# Tuning a minibinder against a Cocleimonas toxin

The target was a toxin from Cocleimonas, possibly a single domain of it.

Target sequence: MANREILLRPLAEKDLEAIYDYSYQEFGEKRAVEYIHNLNKAFIKIADNPNLGSQCNYVKSGLLSFHVISHIVFFRATKTQISIIRVLHKSMDYPRHF

Starting binder: EARFDDFIYRRIVKRSSGDSIELLLEFLAQILVYYHGNRGRARGYREVFAVLYKKNPEEAEKIIRKAIKATTDERKKEILRILLRIIRRYRRR

Predicted complex (target, then binder):
């Protein structure tokens, strides 16, 4: 009955901090919280069903991606957890960030 | 690696001004629903909820009651009722 643990790699944690801080500065606390809440919904969705992710072998073997609003969530999954590797803006050149 | 719910607590909820209390309460409820049955996690959020409650306990209670009426998800209702009992306990102090 245990759900997959949702874990953040150090760089993913920094990615989320940067997203929150930018949103806060540009749009205020409410919009920043709302954006992270939408990322949380996405993390829960892929934790429940990692098959919703697309294979991103062109970036790195075994990497999965999932699109959320203006960002792409990069992750790996096991039976007991998902590990969020990066959360990058959809306009970025993804291989350079791995 | 850090747990995502610990990140939310430390970086967002704990440092919140309280202007987003309705959204933060919904956010916490969703995390608690996801970890339904993990009693250690549910207890850990009691302190977080106390921080949000101090801003305006009657508004927090009103928001939770509205959310209970709005959802058809019984797990979410159960979690929201637990949060409501926590608020009422703090109001008696």
């Amino acid at each position: 009955m245990a759900n997959r643990e949702i874990l953040l790699r150090p760089l993913a944690e920094k990615d989320l901090e940067a997203i929150y801080d930018y949103s806060y500065q540009e749009f205020g606390e409410k919009r920043a919280v709302e954006y992270i809440h939408n990322l949380n919904k996405a993390f829960i969705k892929i934790a429940d069903n990692p098959n919703l992710g697309s294979q991103c072998n062109y970036v790195k073997s075994g990497l999965l991606s999932f699109h959320v609003i203006s960002h792409i969530v990069f992750f790996r999954a096991t039976k007991t957890q998902i590990s969020i590797i990066r959360v990058l803006h959809k306009s970025m050149d993804y291989p350079r960030h791995f | 690696e850090a747990r995502f719910d610990d990140f939310i607590y430390r970086r967002i909820v704990k440092r919140s001004s309280g202007d987003s209390i309705e959204l933060l309460l919904e956010f916490l409820a969703q995390i608690l629903v996801y970890y339904h049955g993990n009693r250690g996690r549910a207890r850990g959020y009691r302190e977080v909820f106390a921080v949000l409650y101090k801003k305006n306990p009657e508004e927090a209670e009103k928001i939770i009651r509205k959310a209970i009426k709005a959802t058809t998800d019984e797990r979410k209702k159960e979690i929201l009722r637990i949060l409501l009992r926590i608020i009422r306990r703090y109001r008696r102090r």

All structures and outcomes described here came from computational prediction, not from measurement.

## The binder's N-terminus and the end of helix 2

The first design carried E1→D/D19→P. Binder E1 lay along target L7, L8 and R9, with a salt bridge to R9 and a hydrogen bond to S83, while binder D19 sat near the like-charged target E29. The pair was predicted to be detrimental to binding and was dropped. The shorter aspartate kept the salt bridge but lost the hydrogen bond, and proline made no lasting contact. Proline may have strained its loop, though neither mutation was tested alone.

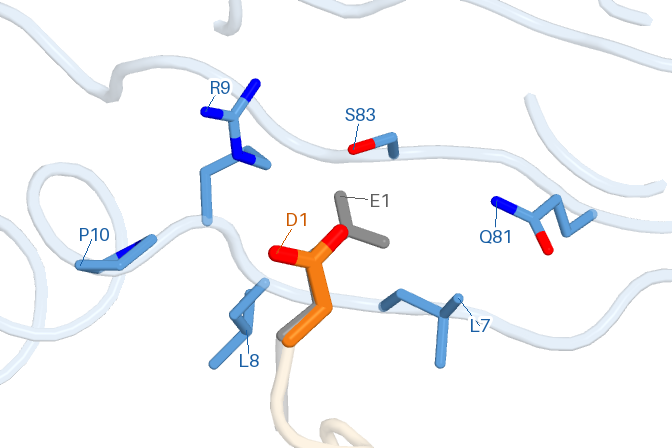
E1→D near target L7, L8, R9 and S83, with the old side chain gray, the new one orange and target residues blue. These views use one predicted model apiece and draw its polar contacts as dashes; some don't hold up in repeat predictions, and the text doesn't count them.

Next came R11→K/Y34→H. Binder R11 formed a salt bridge with target E17, and binder Y34 touched target N3, I6 and I44 while hydrogen-bonding to the R4 backbone. The prediction was a probable wash, so the parent sequence stayed. Histidine covered less surface, but the salt bridge and the bond to R4 both survived, which may have been enough.

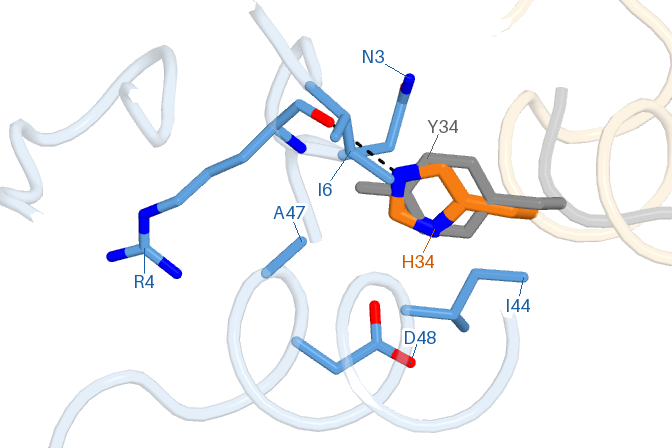
Y34→H beside target N3, R4, I6 and I44.

A2→Y/Y34→F changed the same tyrosine, along with binder A2, whose backbone paired with that of target L8. With these mutations, the binder was expected to bind far less avidly. The new Y2 reached target P10 and E13, while phenylalanine stayed packed but lost the hydrogen bond to target R4. Since histidine had kept that bond, its loss was a plausible cause, as was the bulk added at position 2.

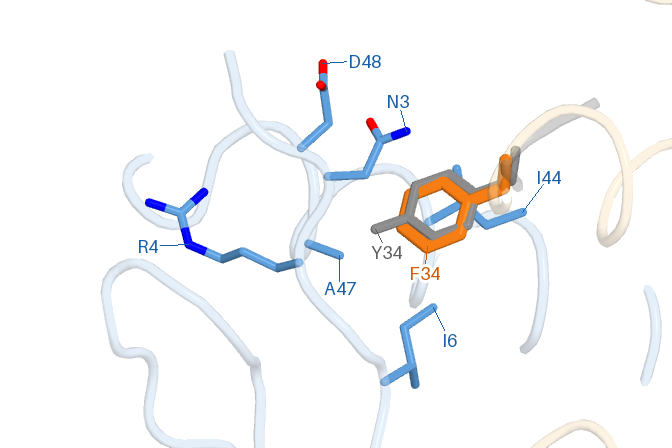
Y34→F among target N3, R4, I6, I44 and A47.

## Helix 1 and the middle of helix 2

In D5→M/R11→K, the outgoing binder D5 sat close to target E5, and binder R11 paired with target E17. This combination was predicted to benefit binding, and it became the parent sequence. Lysine kept the salt bridge, methionine found no steady partner, and binder R41 gained hydrogen bonds to the target backbone at N3 and T80. As R11→K had already appeared in a neutral design, relief of the repulsion between two acids was the likelier explanation.

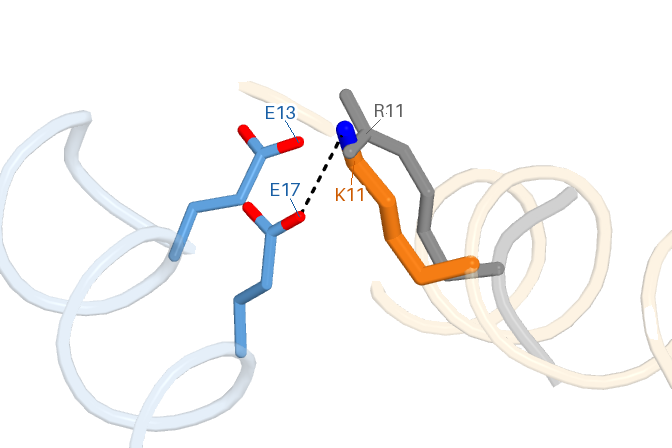
R11→K facing target E13 and E17.

I12→M/E26→D followed. Binder I12 rested against target Y20 and I36, and binder E26 only grazed target H37. The computed verdict was a probable improvement, and both mutations were carried forward. Methionine added target V33 to the existing contacts, and aspartate settled against H37. A flexible, unbranched side chain may have fitted this hydrophobic patch better, although either mutation could have supplied the gain.

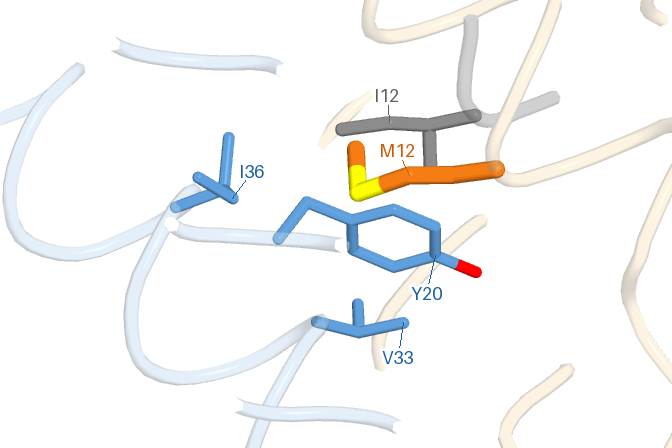
I12→M against target Y20, V33 and I36.

## Helix 4 and the edges of the interface

A60→T/K66→E altered two residues of binder helix 4 that had no regular contact with the target. The binder was expected to bind much as before, and the pair was not kept. Neither new residue engaged the target, which probably explained why even a charge reversal mattered little.

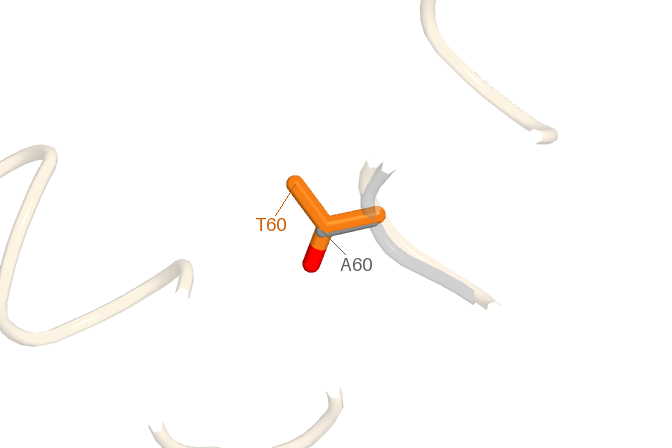
A60→T, with no target residue near enough to draw.

E1→S/I31→Q replaced binder E1, which now only brushed target L8, and binder I31, which hardly reached target N40. The change was predicted to be neutral for binding, leaving the parent sequence in place. Serine touched target L7 and glutamine hydrogen-bonded to N40, but binder M5 lost contacts it had picked up with target L16 and I36. Gains and losses may have cancelled.

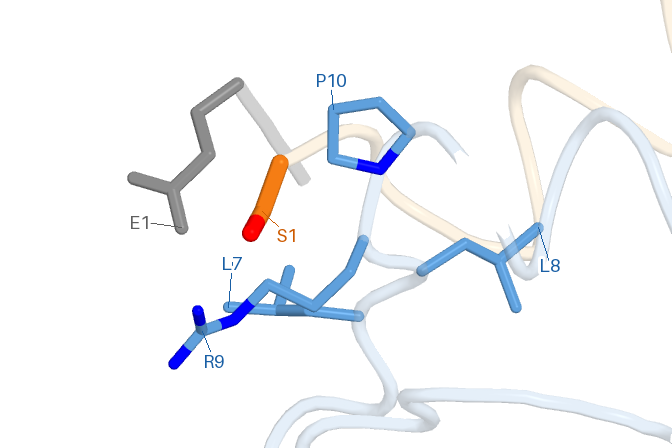
E1→S alongside target L7, L8, R9 and P10.

## The center of the interface

F7→Y/L24→N changed binder F7, which lay against target E13 and E17, and binder L24, which covered target V33. The prediction was a large impairment. The binder could not be placed reliably, so there were no new contacts to read. A polar amide is a poor partner for valine, making L24→N a reasonable but unproven suspect.

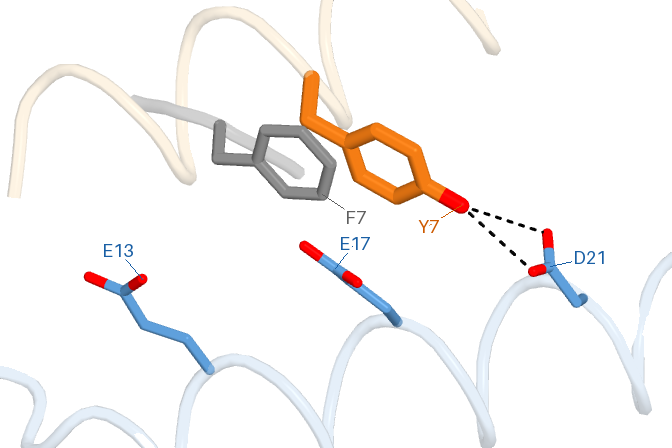
F7→Y near target E13, E17 and D21.

L24→Q/F27→R replaced that leucine and binder F27, whose ring lay across target I36, H37 and N40. With this pair, the binder was predicted to bind much more weakly, again without a trustworthy placement. Both mutations put polar groups where nonpolar side chains had met the target helix, probably undoing the hydrophobic center of the interface.

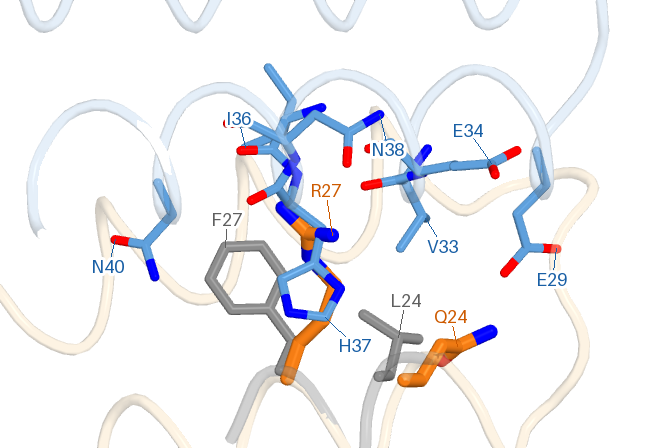
L24→Q/F27→R laid onto the parent's pose, beside target V33, I36, H37 and N40.

## The loops and the target's acidic face

In R3→K/S17→L, binder R3 had only skimmed target L8, whereas binder S17 hydrogen-bonded to target E29 through both backbone and side chain. The mutations were predicted to harm binding and were discarded. Lysine held no contact, and leucine retained only the backbone bond. Losing the serine hydroxyl may have loosened the loop's hold on E29.

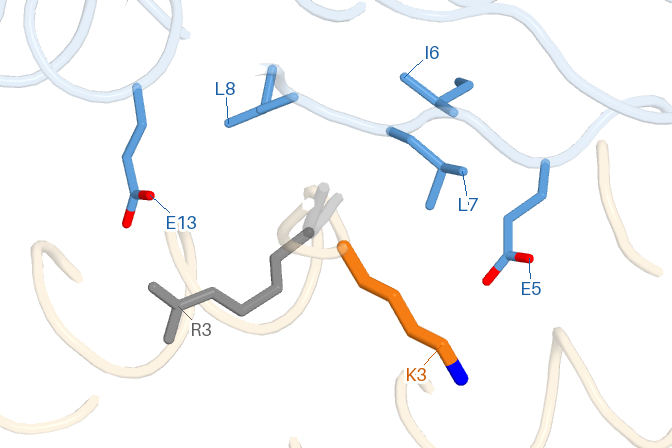
R3→K near target E5, I6, L7 and L8.

R3→M/F7→R revisited that arginine, plus the binder phenylalanine beside target E13 and E17. It came out as a probable wash and was not adopted. Methionine stayed clear of the target, while the new R7 formed salt bridges with both glutamates. Exposed salt bridges compete with water, so these may merely have made up for the ring's packing.

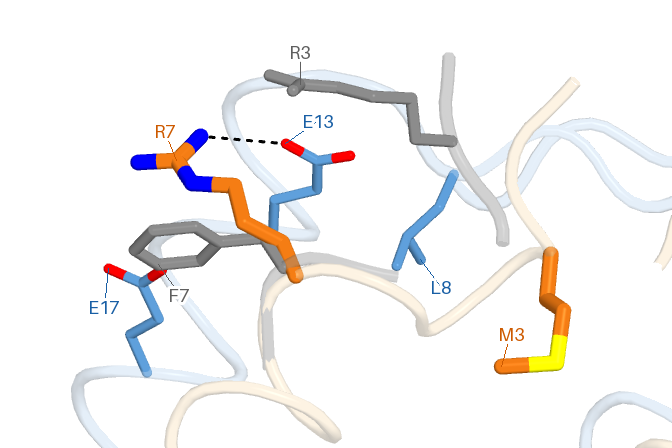
R3→M/F7→R with target L8, E13 and E17.

## Helix 2 and the surrounding loops

L23→V/I31→Q changed binder L23, which touched target V33 and E34, and binder I31, at the fringe of target N40. The binder was expected to bind more avidly, and this became the parent sequence. Valine kept the leucine's partners and added target K30 and H37, while glutamine hydrogen-bonded to N40 and leaned on target I44. Because I31→Q had been neutral alongside E1→S, the smaller valine may have been decisive, perhaps by letting the helices sit closer.

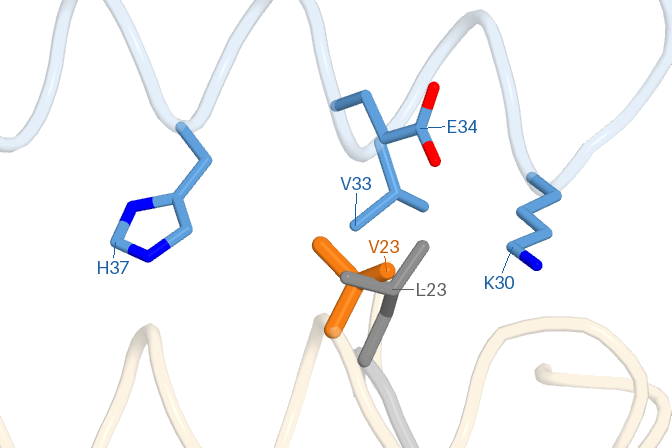
L23→V among target K30, V33, E34 and H37.

D19→E/Q30→D involved binder D19, in faint contact with target K30, and binder Q30, which rested on target H37 and K41. The predicted effect on binding was neutral, and the parent sequence stood. Glutamate came up against the like-charged target E29, and aspartate kept only H37. Neither apparent drawback registered, suggesting some tolerance at these positions.

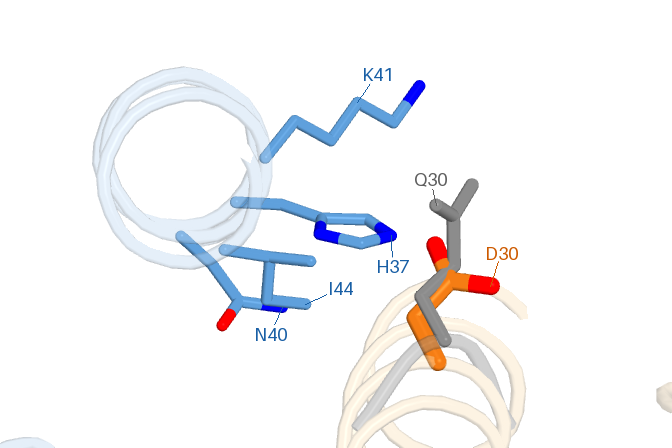
Q30→D near target H37, N40, K41 and I44.

E1→G/Y35→N came next. Binder E1 had by now regained its original contacts with target L7, L8, R9 and S83, and binder Y35 touched target N3 and hydrogen-bonded to the backbone of R4 and I6. The result was another probable wash, and it was set aside. Glycine scarcely met the target, and asparagine lost the tyrosine's contacts. The contacts did not explain why this cost so little.

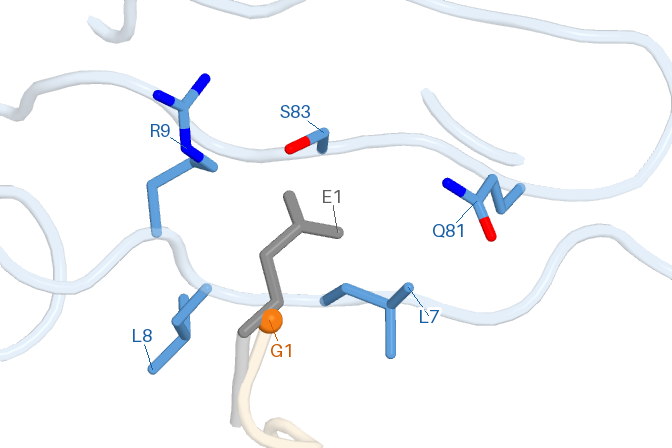
E1→G beside target L7, L8, R9 and S83.

V23→H/F27→Q replaced binder V23, nestled among target K30, V33, E34 and H37, and binder F27, over target I36, H37 and N40. Predicted binding fell sharply, and no dependable bound structure emerged. Histidine may have crowded the valine's site, and glutamine probably could not replace the ring's broad nonpolar face.

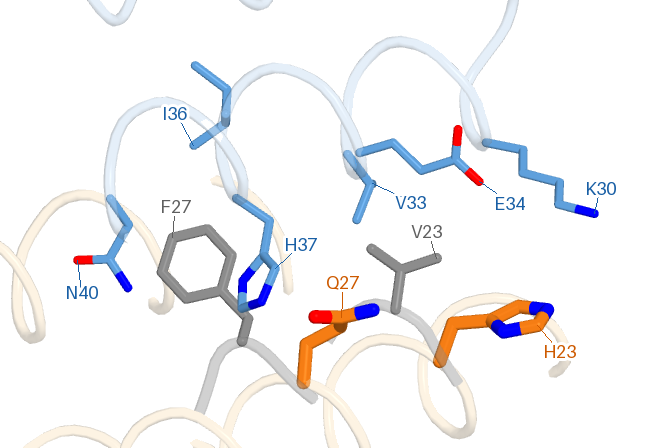
V23→H/F27→Q with target K30, V33, E34, I36, H37 and N40.

F27→Q/Q31→Y combined the same phenylalanine mutation with one at binder Q31, the partner of target N40 and I44. It was predicted to be strongly detrimental to binding. Q27 touched only target H37, and Y31 made no stable contact. Every design lacking F27 had suffered heavily, pointing to that ring as an anchor, although it was never mutated alone.

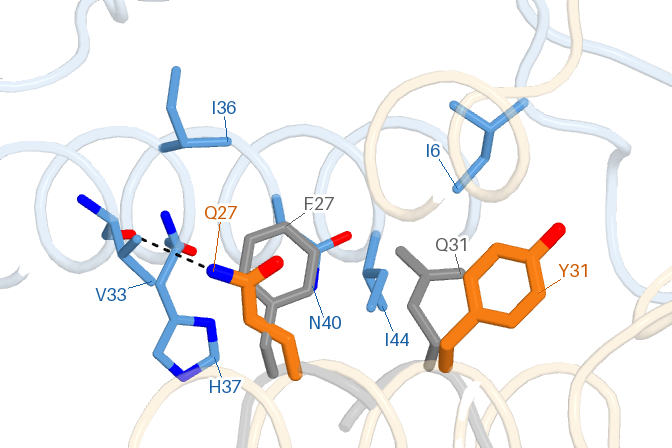
F27→Q/Q31→Y near target I36, H37, N40 and I44.

R3→G/N38→Q changed binder R3, now lying against target E5, and binder N38, which just reached target N3. The prediction was a probable impairment, and the pair was dropped. Glutamine touched target A2 and hydrogen-bonded to the N3 backbone, but binder E1 lost its packing against target L7, L8 and R9. Glycine may have left the binder's N-terminus too flexible.

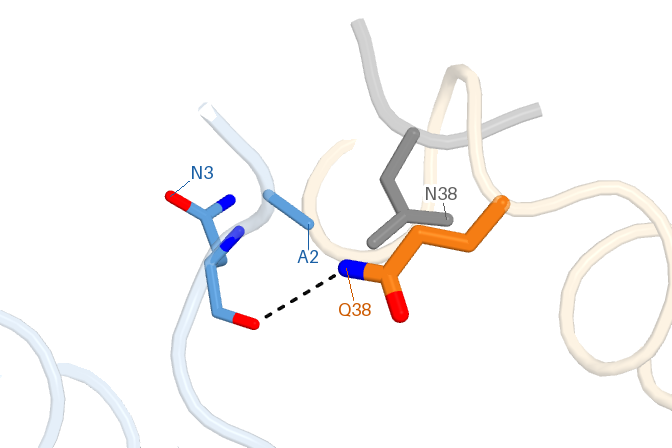
N38→Q next to target A2 and N3.

## What this target wants from a binder

The best design combined D5→M/R11→K/I12→M/L23→V/E26→D/I31→Q. It was predicted to be far better than the starting binder, with a confidently modelled interface.

Final sequence: EARFMDFIYRKMVKRSSGDSIEVLLDFLAQQLVYYHGNRGRARGYREVFAVLYKKNPEEAEKIIRKAIKATTDERKKEILRILLRIIRRYRRR

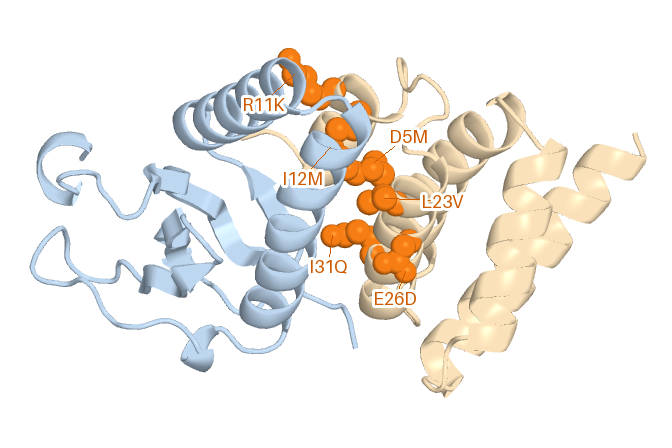
The final complex, with the target pale blue, the binder pale orange and side chains that differ from the start as orange spheres.

The predictions favored a nonpolar center against target Y20, V33, I36 and H37: flexible methionine at binder position 12, compact valine at 23, leucine at 24 and phenylalanine at 27. Binder F4, never mutated, added packing against target I6, L8 and F43.

Around that center, they favored hydrogen-bonding side chains: binder S17 for target E29, D26 for target H37, Q31 for target N40, and tyrosine or histidine at 34 for the target R4 backbone. Basic residues at binder positions 10, 11 and 41 complemented target E13, E17, D21 and E5.

The changes to avoid appeared to be polar residues at binder positions 24 and 27, an acid at 5, and the loss of side-chain hydrogen bonding at 17 or 34. Because mutations always came in pairs, each of these preferences remained an inference.